Client: An arginine stands out on a helix of my target, trans-L-3-hydroxyproline dehydratase, with other arginines close beside it. My design is a 73-residue minibinder.

The target sequence is: MESALAVSRLPPHDPGTPVLSVVDMHTGGEPLRIVLAGCPEVSGPTLLAKRRYMRQHLDHVRRRLMFEPRGHRDMYGAVLVPSELQDAHLGVLFLHNEGYSSMCGHAVLALGRFALDFGLVPAPAAGTREARVNIHCPCGLVTAFVACEDGRSHGPVRFHSVPAFVLATGNGRDLSSPGQSCNRDATNNINGVSRLELSQLTHPACPCN

The starting binder is: GIWILKKPLSNGRTVLQVQADEELWKQLEEVQDRLDAGESSAEIEILGIRYRVRGIDLDDPDEKTALLEVTEI

How do they meet?

Consultant: That arginine is target R51, which forms salt bridges with binder D57 and D59. Binder D57 also reaches target R55, while binder D36 pairs with target R52. Elsewhere, the binder's first two strands rest against target L85, C139, V162, A164 and F165. All structures here are computed, and every verdict on binding comes from a prediction about the interface rather than a measurement.

Client: With the starting binder as the current lead, what does the replacement W3S do?

Consultant: It ranks about the same, so the lead stands. Binder W3, on the first strand, has no stable contact, whereas serine lies against target A168. Contacts also appear elsewhere, including a backbone hydrogen bond from binder I2 to target T169, but bring no net predicted benefit.

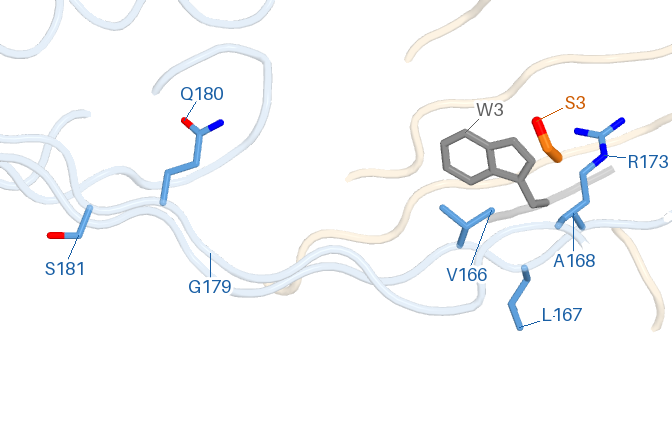
W3S near target V166, L167 and A168, with the old side chain gray, the new one orange and target residues blue. These views use one predicted model apiece and draw its polar contacts as dashes; the discussion ignores those that don't recur across predictions.

Client: What about P8N+N11L?

Consultant: This mutant ranks lower. Binder P8 only grazes target P163, and N11, in the following loop, rests on target L85. The mutant cannot be placed reliably, so its contacts are unknown. Proline's rigidity or asparagine's ease in turns may help shape this stretch.

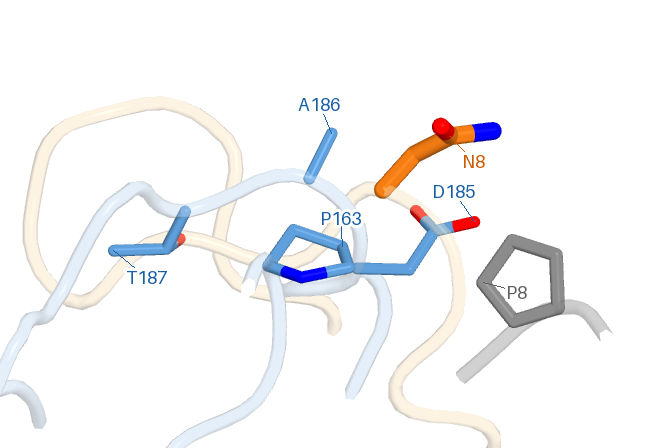
P8N, overlaid on the earlier design's pose, near target P163 and D185.

Client: And S10M+V15I?

Consultant: The pair is computed to be unfavorable. In the lead, binder S10 hydrogen-bonds from its loop to target D87, and V15 on the second strand touches target C139. No dependable pose emerges for the mutant. Methionine lacks serine's hydroxyl and isoleucine needs more room than valine, so either could be responsible.

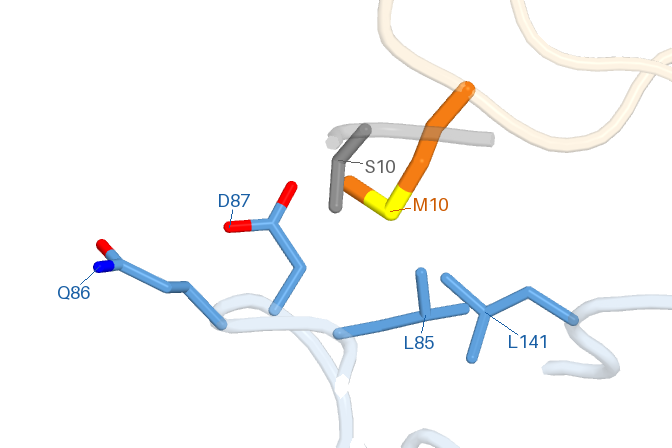
S10M beside target L85, Q86 and D87.

Client: How does G1E+D57W fare?

Consultant: It ranks far lower. Binder G1 has no consistent partner, but D57, on the fourth strand, pairs with target R51 and R55. The mutant's position is uncertain. I suspect the loss of negative charge beside those arginines, though this pair alone cannot separate the replacements.

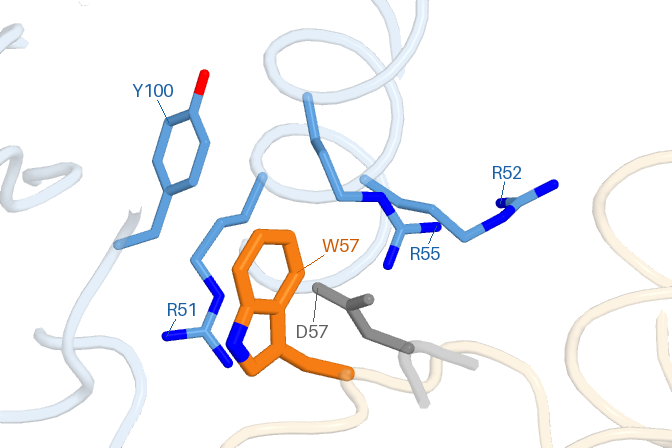
D57W among target R51, R52, R55 and Y100.

Client: What happens with D36K+E69D?

Consultant: It is predicted to diminish binding greatly. Binder D36, on the helix, forms a salt bridge with target R52, and E69, on the fifth strand, hydrogen-bonds to target T46. Without a trustworthy new pose, I can only infer that lysine repels the arginine or that the shorter aspartate falls short of the threonine.

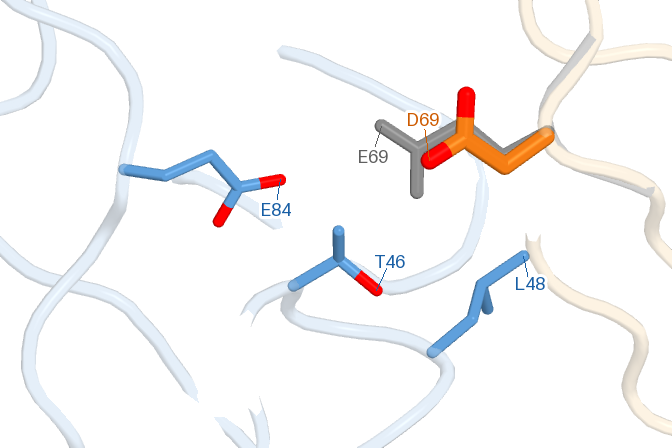
E69D, overlaid on the earlier design's pose, near target T46, L48 and E84.

Client: How about K6Y+K7Y, on the first strand?

Consultant: Predicted binding is essentially unchanged. Binder K6 only brushes target P163 and A164. In a shifted pose, Y6 lies against target F165 and L167 and pairs its backbone with F165. Binder Y7 keeps the lysine's contact with target V162 and trades A164 for C139. The rings seem to be accommodated without adding an advantage.

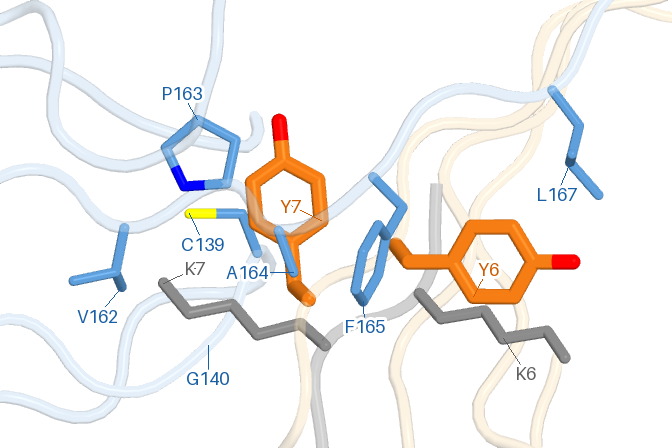
K6Y+K7Y with target C139, V162, F165 and L167.

Client: And K6N alone?

Consultant: This also ranks level with the lead. The pose shifts, and binder N6 touches target F165 and makes the same backbone hydrogen bond as the tyrosine. Such a bond needs no particular side chain, which may explain why quite different residues are tolerated here.

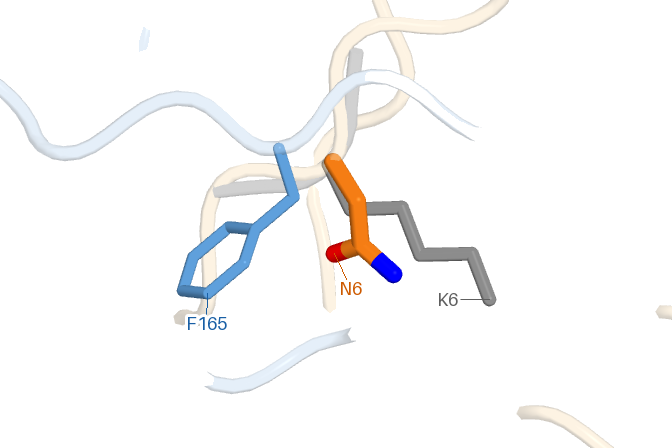
K6N beside target F165, with the old binder overlaid on the new pose.

Client: What comes of I4V+L47A?

Consultant: It is computed to be neutral. Neither original binder residue holds a steady contact. V4, on the first strand, gains a backbone hydrogen bond with target L167, which A47 skims from its loop. Binder Q32 also engages target R52, yet these additions leave the ranking where it is.

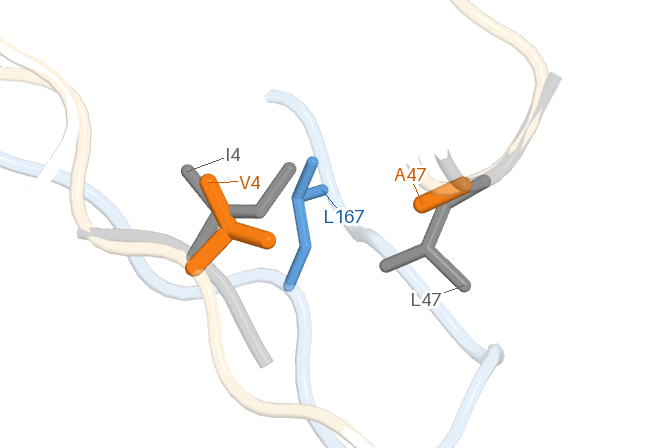
I4V+L47A around target L167, with the old binder overlaid on the new pose.

Client: What about V15Q+Q17G, on the second strand?

Consultant: That mutant is computed to be strongly unfavorable, and its placement is unresolved. Glutamine puts a polar group where binder V15 meets target C139. Binder Q17 has no lasting contact, but glycine tends to destabilize strands, so the cost could lie in the packing, the fold or both.

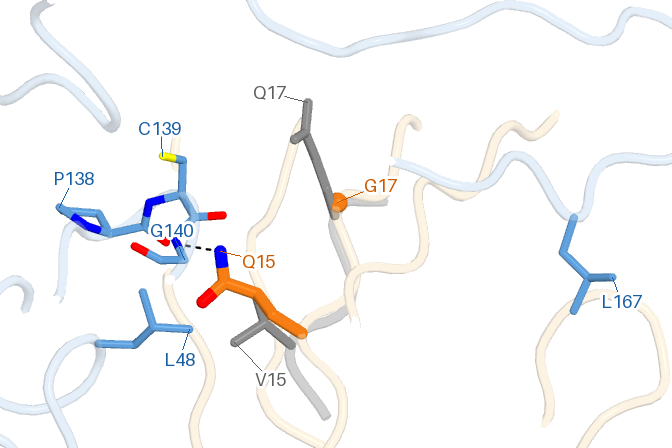
V15Q+Q17G near target P138, C139 and G140.

Client: And I4Q+D57Q?

Consultant: It ranks far below the lead, with no reliable pose. Binder I4 has no steady contact to lose, whereas D57 has its salt bridges to target R51 and R55. Glutamine can hydrogen-bond but carries no charge. That again suggests a need for the carboxylate, although I4Q may contribute.

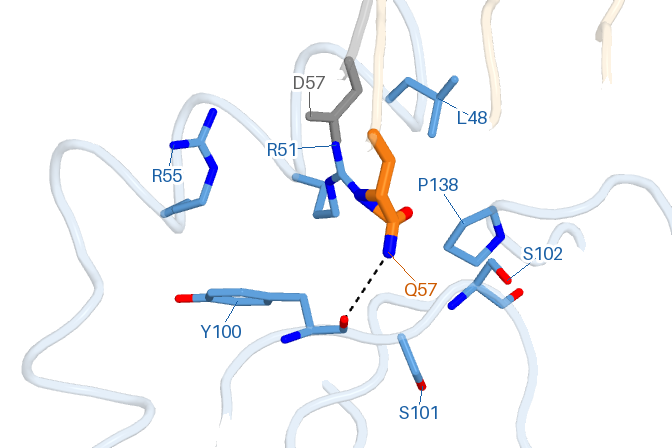
D57Q near target L48, R51 and R55.

Client: Where does V15F+D59S land?

Consultant: Far lower as well, and the prediction settles on no clear arrangement. Phenylalanine may be too bulky for the spot binder V15 occupies against target C139. Serine, meanwhile, removes the charge that binder D59 offers target R51 from the fourth strand. Their shares of the loss are unknown.

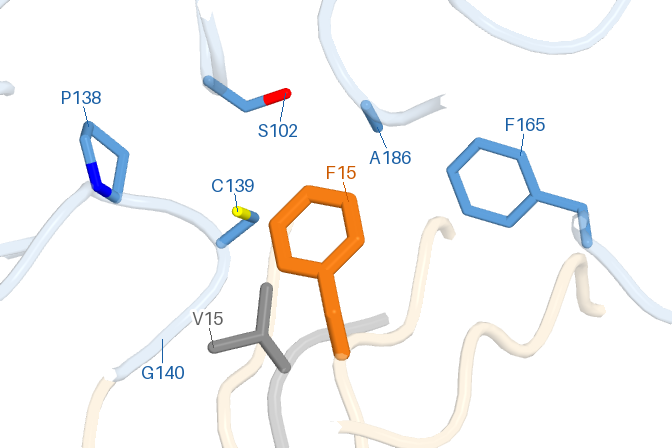
V15F near target P138, C139 and F165.

Client: What does K7R do?

Consultant: It is predicted to boost binding, and this mutant becomes the current lead. Binder K7 lies on target V162 and A164, while R7 lies on C139 and V162 in a shifted pose. Binder I2 gains a backbone hydrogen bond with target T169, binder L9 reaches target G140, and binder Q32 hydrogen-bonds to target R52. Arginine's long chain and flat tip may fit this surface better. Similar contacts appear in neutral mutants, however, so they do not fully explain the gain.

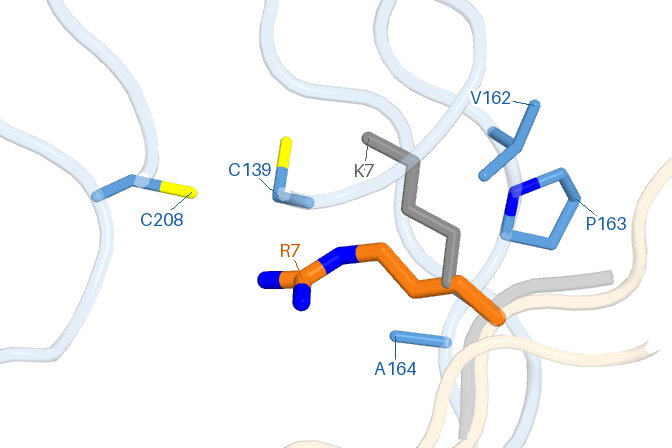
K7R with target C139, V162 and A164, the old binder overlaid on the new pose.

Client: From that lead, what about R7V+Q17D?

Consultant: The combination is predicted to diminish binding sharply, and it yields no credible pose. Valine probably cannot span target C139 and V162 as binder R7 does. Binder Q17 just grazes target S102, and aspartate there adds a charge and suits strands poorly. Either could matter, and R7 stays.

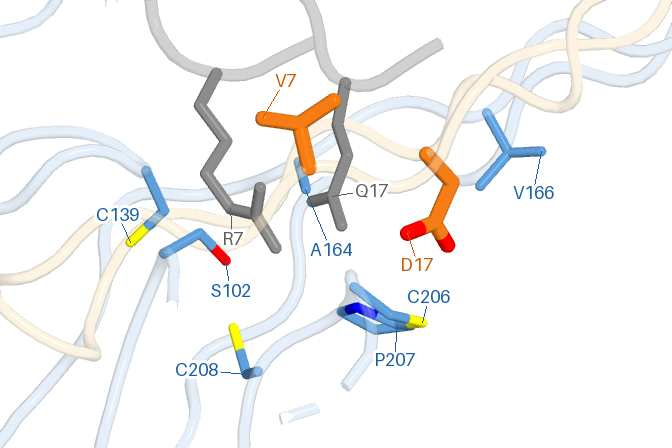
R7V+Q17D, overlaid on the earlier design's pose, near target S102, C139 and A164.

Client: And D59Y by itself?

Consultant: It ranks much lower. In the current lead, binder D59 forms salt bridges with target R51 and R55. The mutant has no dependable pose, but here the loss belongs to a single replacement. A large neutral ring seems a poor substitute for a compact acid beside these arginines.

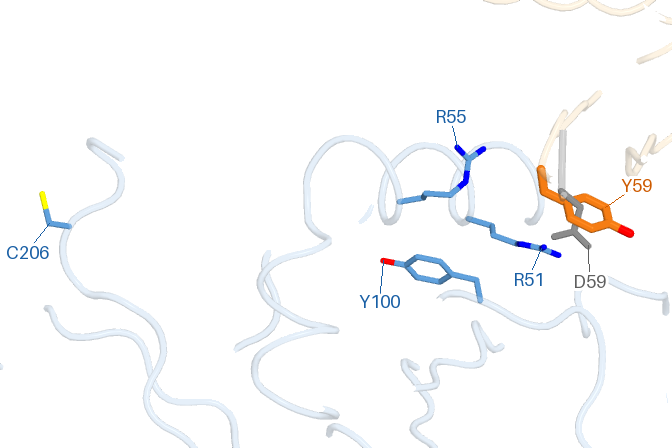
D59Y near target R51, R55 and Y100.

Client: What about D57W by itself?

Consultant: It is computed to be highly unfavorable. Binder D57 nestles against target R51 and R52 and pairs its charge with R51 and R55, while the tryptophan mutant cannot be positioned with confidence. D57W therefore causes a large predicted loss without G1E, plausibly through lost charge, added bulk or both.

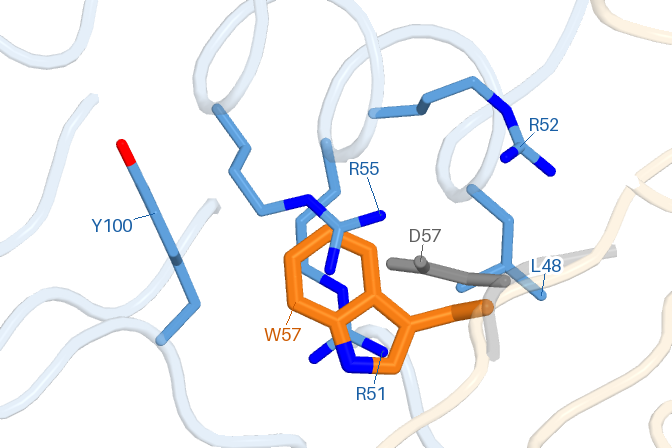
D57W with target L48, R51, R52 and R55.

Client: How does R54Y+E69Q compare?

Consultant: It ranks higher, so both replacements join K7R in the current lead. Binder position 54, on the fourth strand, only skims target T46 as either arginine or tyrosine. Binder E69 rests on T46 but sits near the like charge of target E84, whereas Q69 hydrogen-bonds to E84. Turning a repulsion into a hydrogen bond while keeping the side chain's length is the likelier explanation, though neither replacement appears alone.

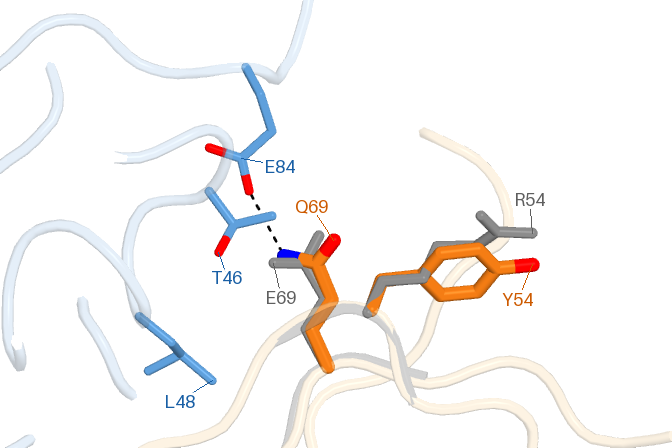
R54Y+E69Q near target T46, L48 and E84.

Client: And I4V+Q32A?

Consultant: It is predicted to boost binding greatly, and both replacements are carried into the current lead. Binder V4 keeps the backbone hydrogen bond that I4 now makes with target L167, but loses the packing. On the binder helix, A32 gives up glutamine's hydrogen bond to target R52 and hardly reaches it. Meanwhile, binder D36 settles against R52 and hydrogen-bonds to target Q56, and binder D57 gains packing on target R51.

Alanine favors helices, and its small size may let the neighboring acids fit better. I4V is neutral alongside L47A, but that is in a different background, so the credit stays with the pair.

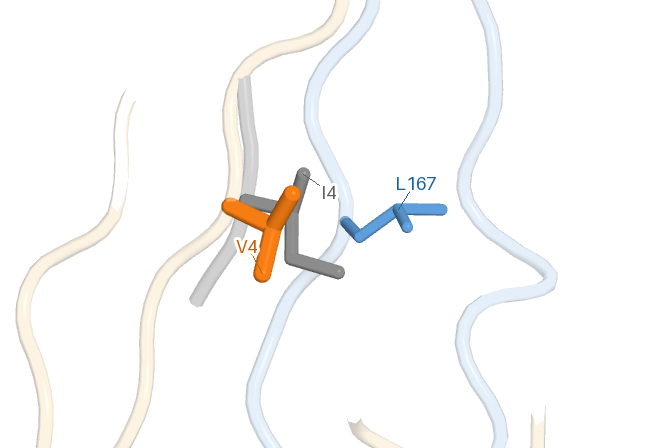
I4V beside target L167.

Client: What does D36R do?

Consultant: It ranks far lower. Binder D36 has a salt bridge with target R52 and a hydrogen bond to target Q56. Arginine instead brings a positive charge close to R52, the pose shifts, and binder D57 loses its own salt bridge to R52. Repulsion at one position appears to unsettle the wider charged network.

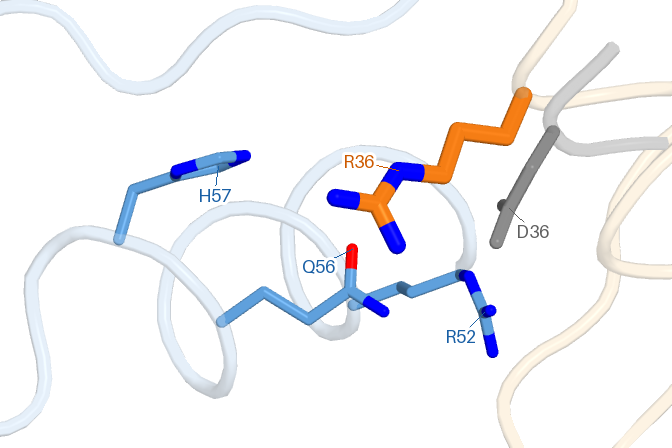
D36R near target R52, Q56 and H57.

Client: Which design ranks highest overall?

Consultant: The one carrying I4V+K7R+Q32A+R54Y+E69Q. It ranks far higher than the start, and its interface is predicted with confidence.

Its sequence is: GIWVLKRPLSNGRTVLQVQADEELWKQLEEVADRLDAGESSAEIEILGIRYRVYGIDLDDPDEKTALLQVTEI

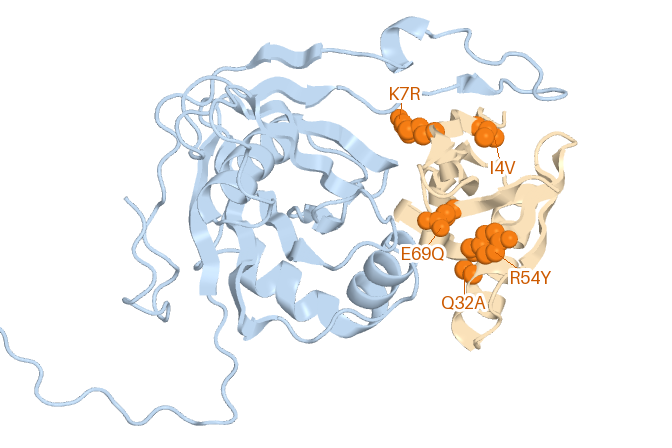
The whole final complex, with the target pale blue, the binder pale orange and side chains that differ from the start as orange spheres.

Client: So what does this target want from a binder?

Consultant: The predictions most clearly favor aspartates at binder positions 36, 57 and 59, facing target R51, R52 and R55. They also favor a first strand whose backbone pairs with the target: binder I2, V4 and K6 with target T169, L167 and F165, respectively. Position 6 accepts varied side chains, while position 7 does better with arginine than lysine.

Around these, the best model places binder L9 and N11 on target L85, binder V15 on target C139, and binder L67 on target L48, S102 and P138, with binder S10 hydrogen-bonding to target D87. On the evidence of paired replacements, the predictions prefer valine at 4 with alanine at 32, and tyrosine at 54 with a neutral amide at 69 facing target E84.

They tentatively disfavor altering the turn around binder positions 8 to 11, putting larger or polar residues at 15, or placing glycine or aspartate at 17. Above all, they argue against a positive charge at 36 and against bulky neutral rings in place of the acids at 57 and 59.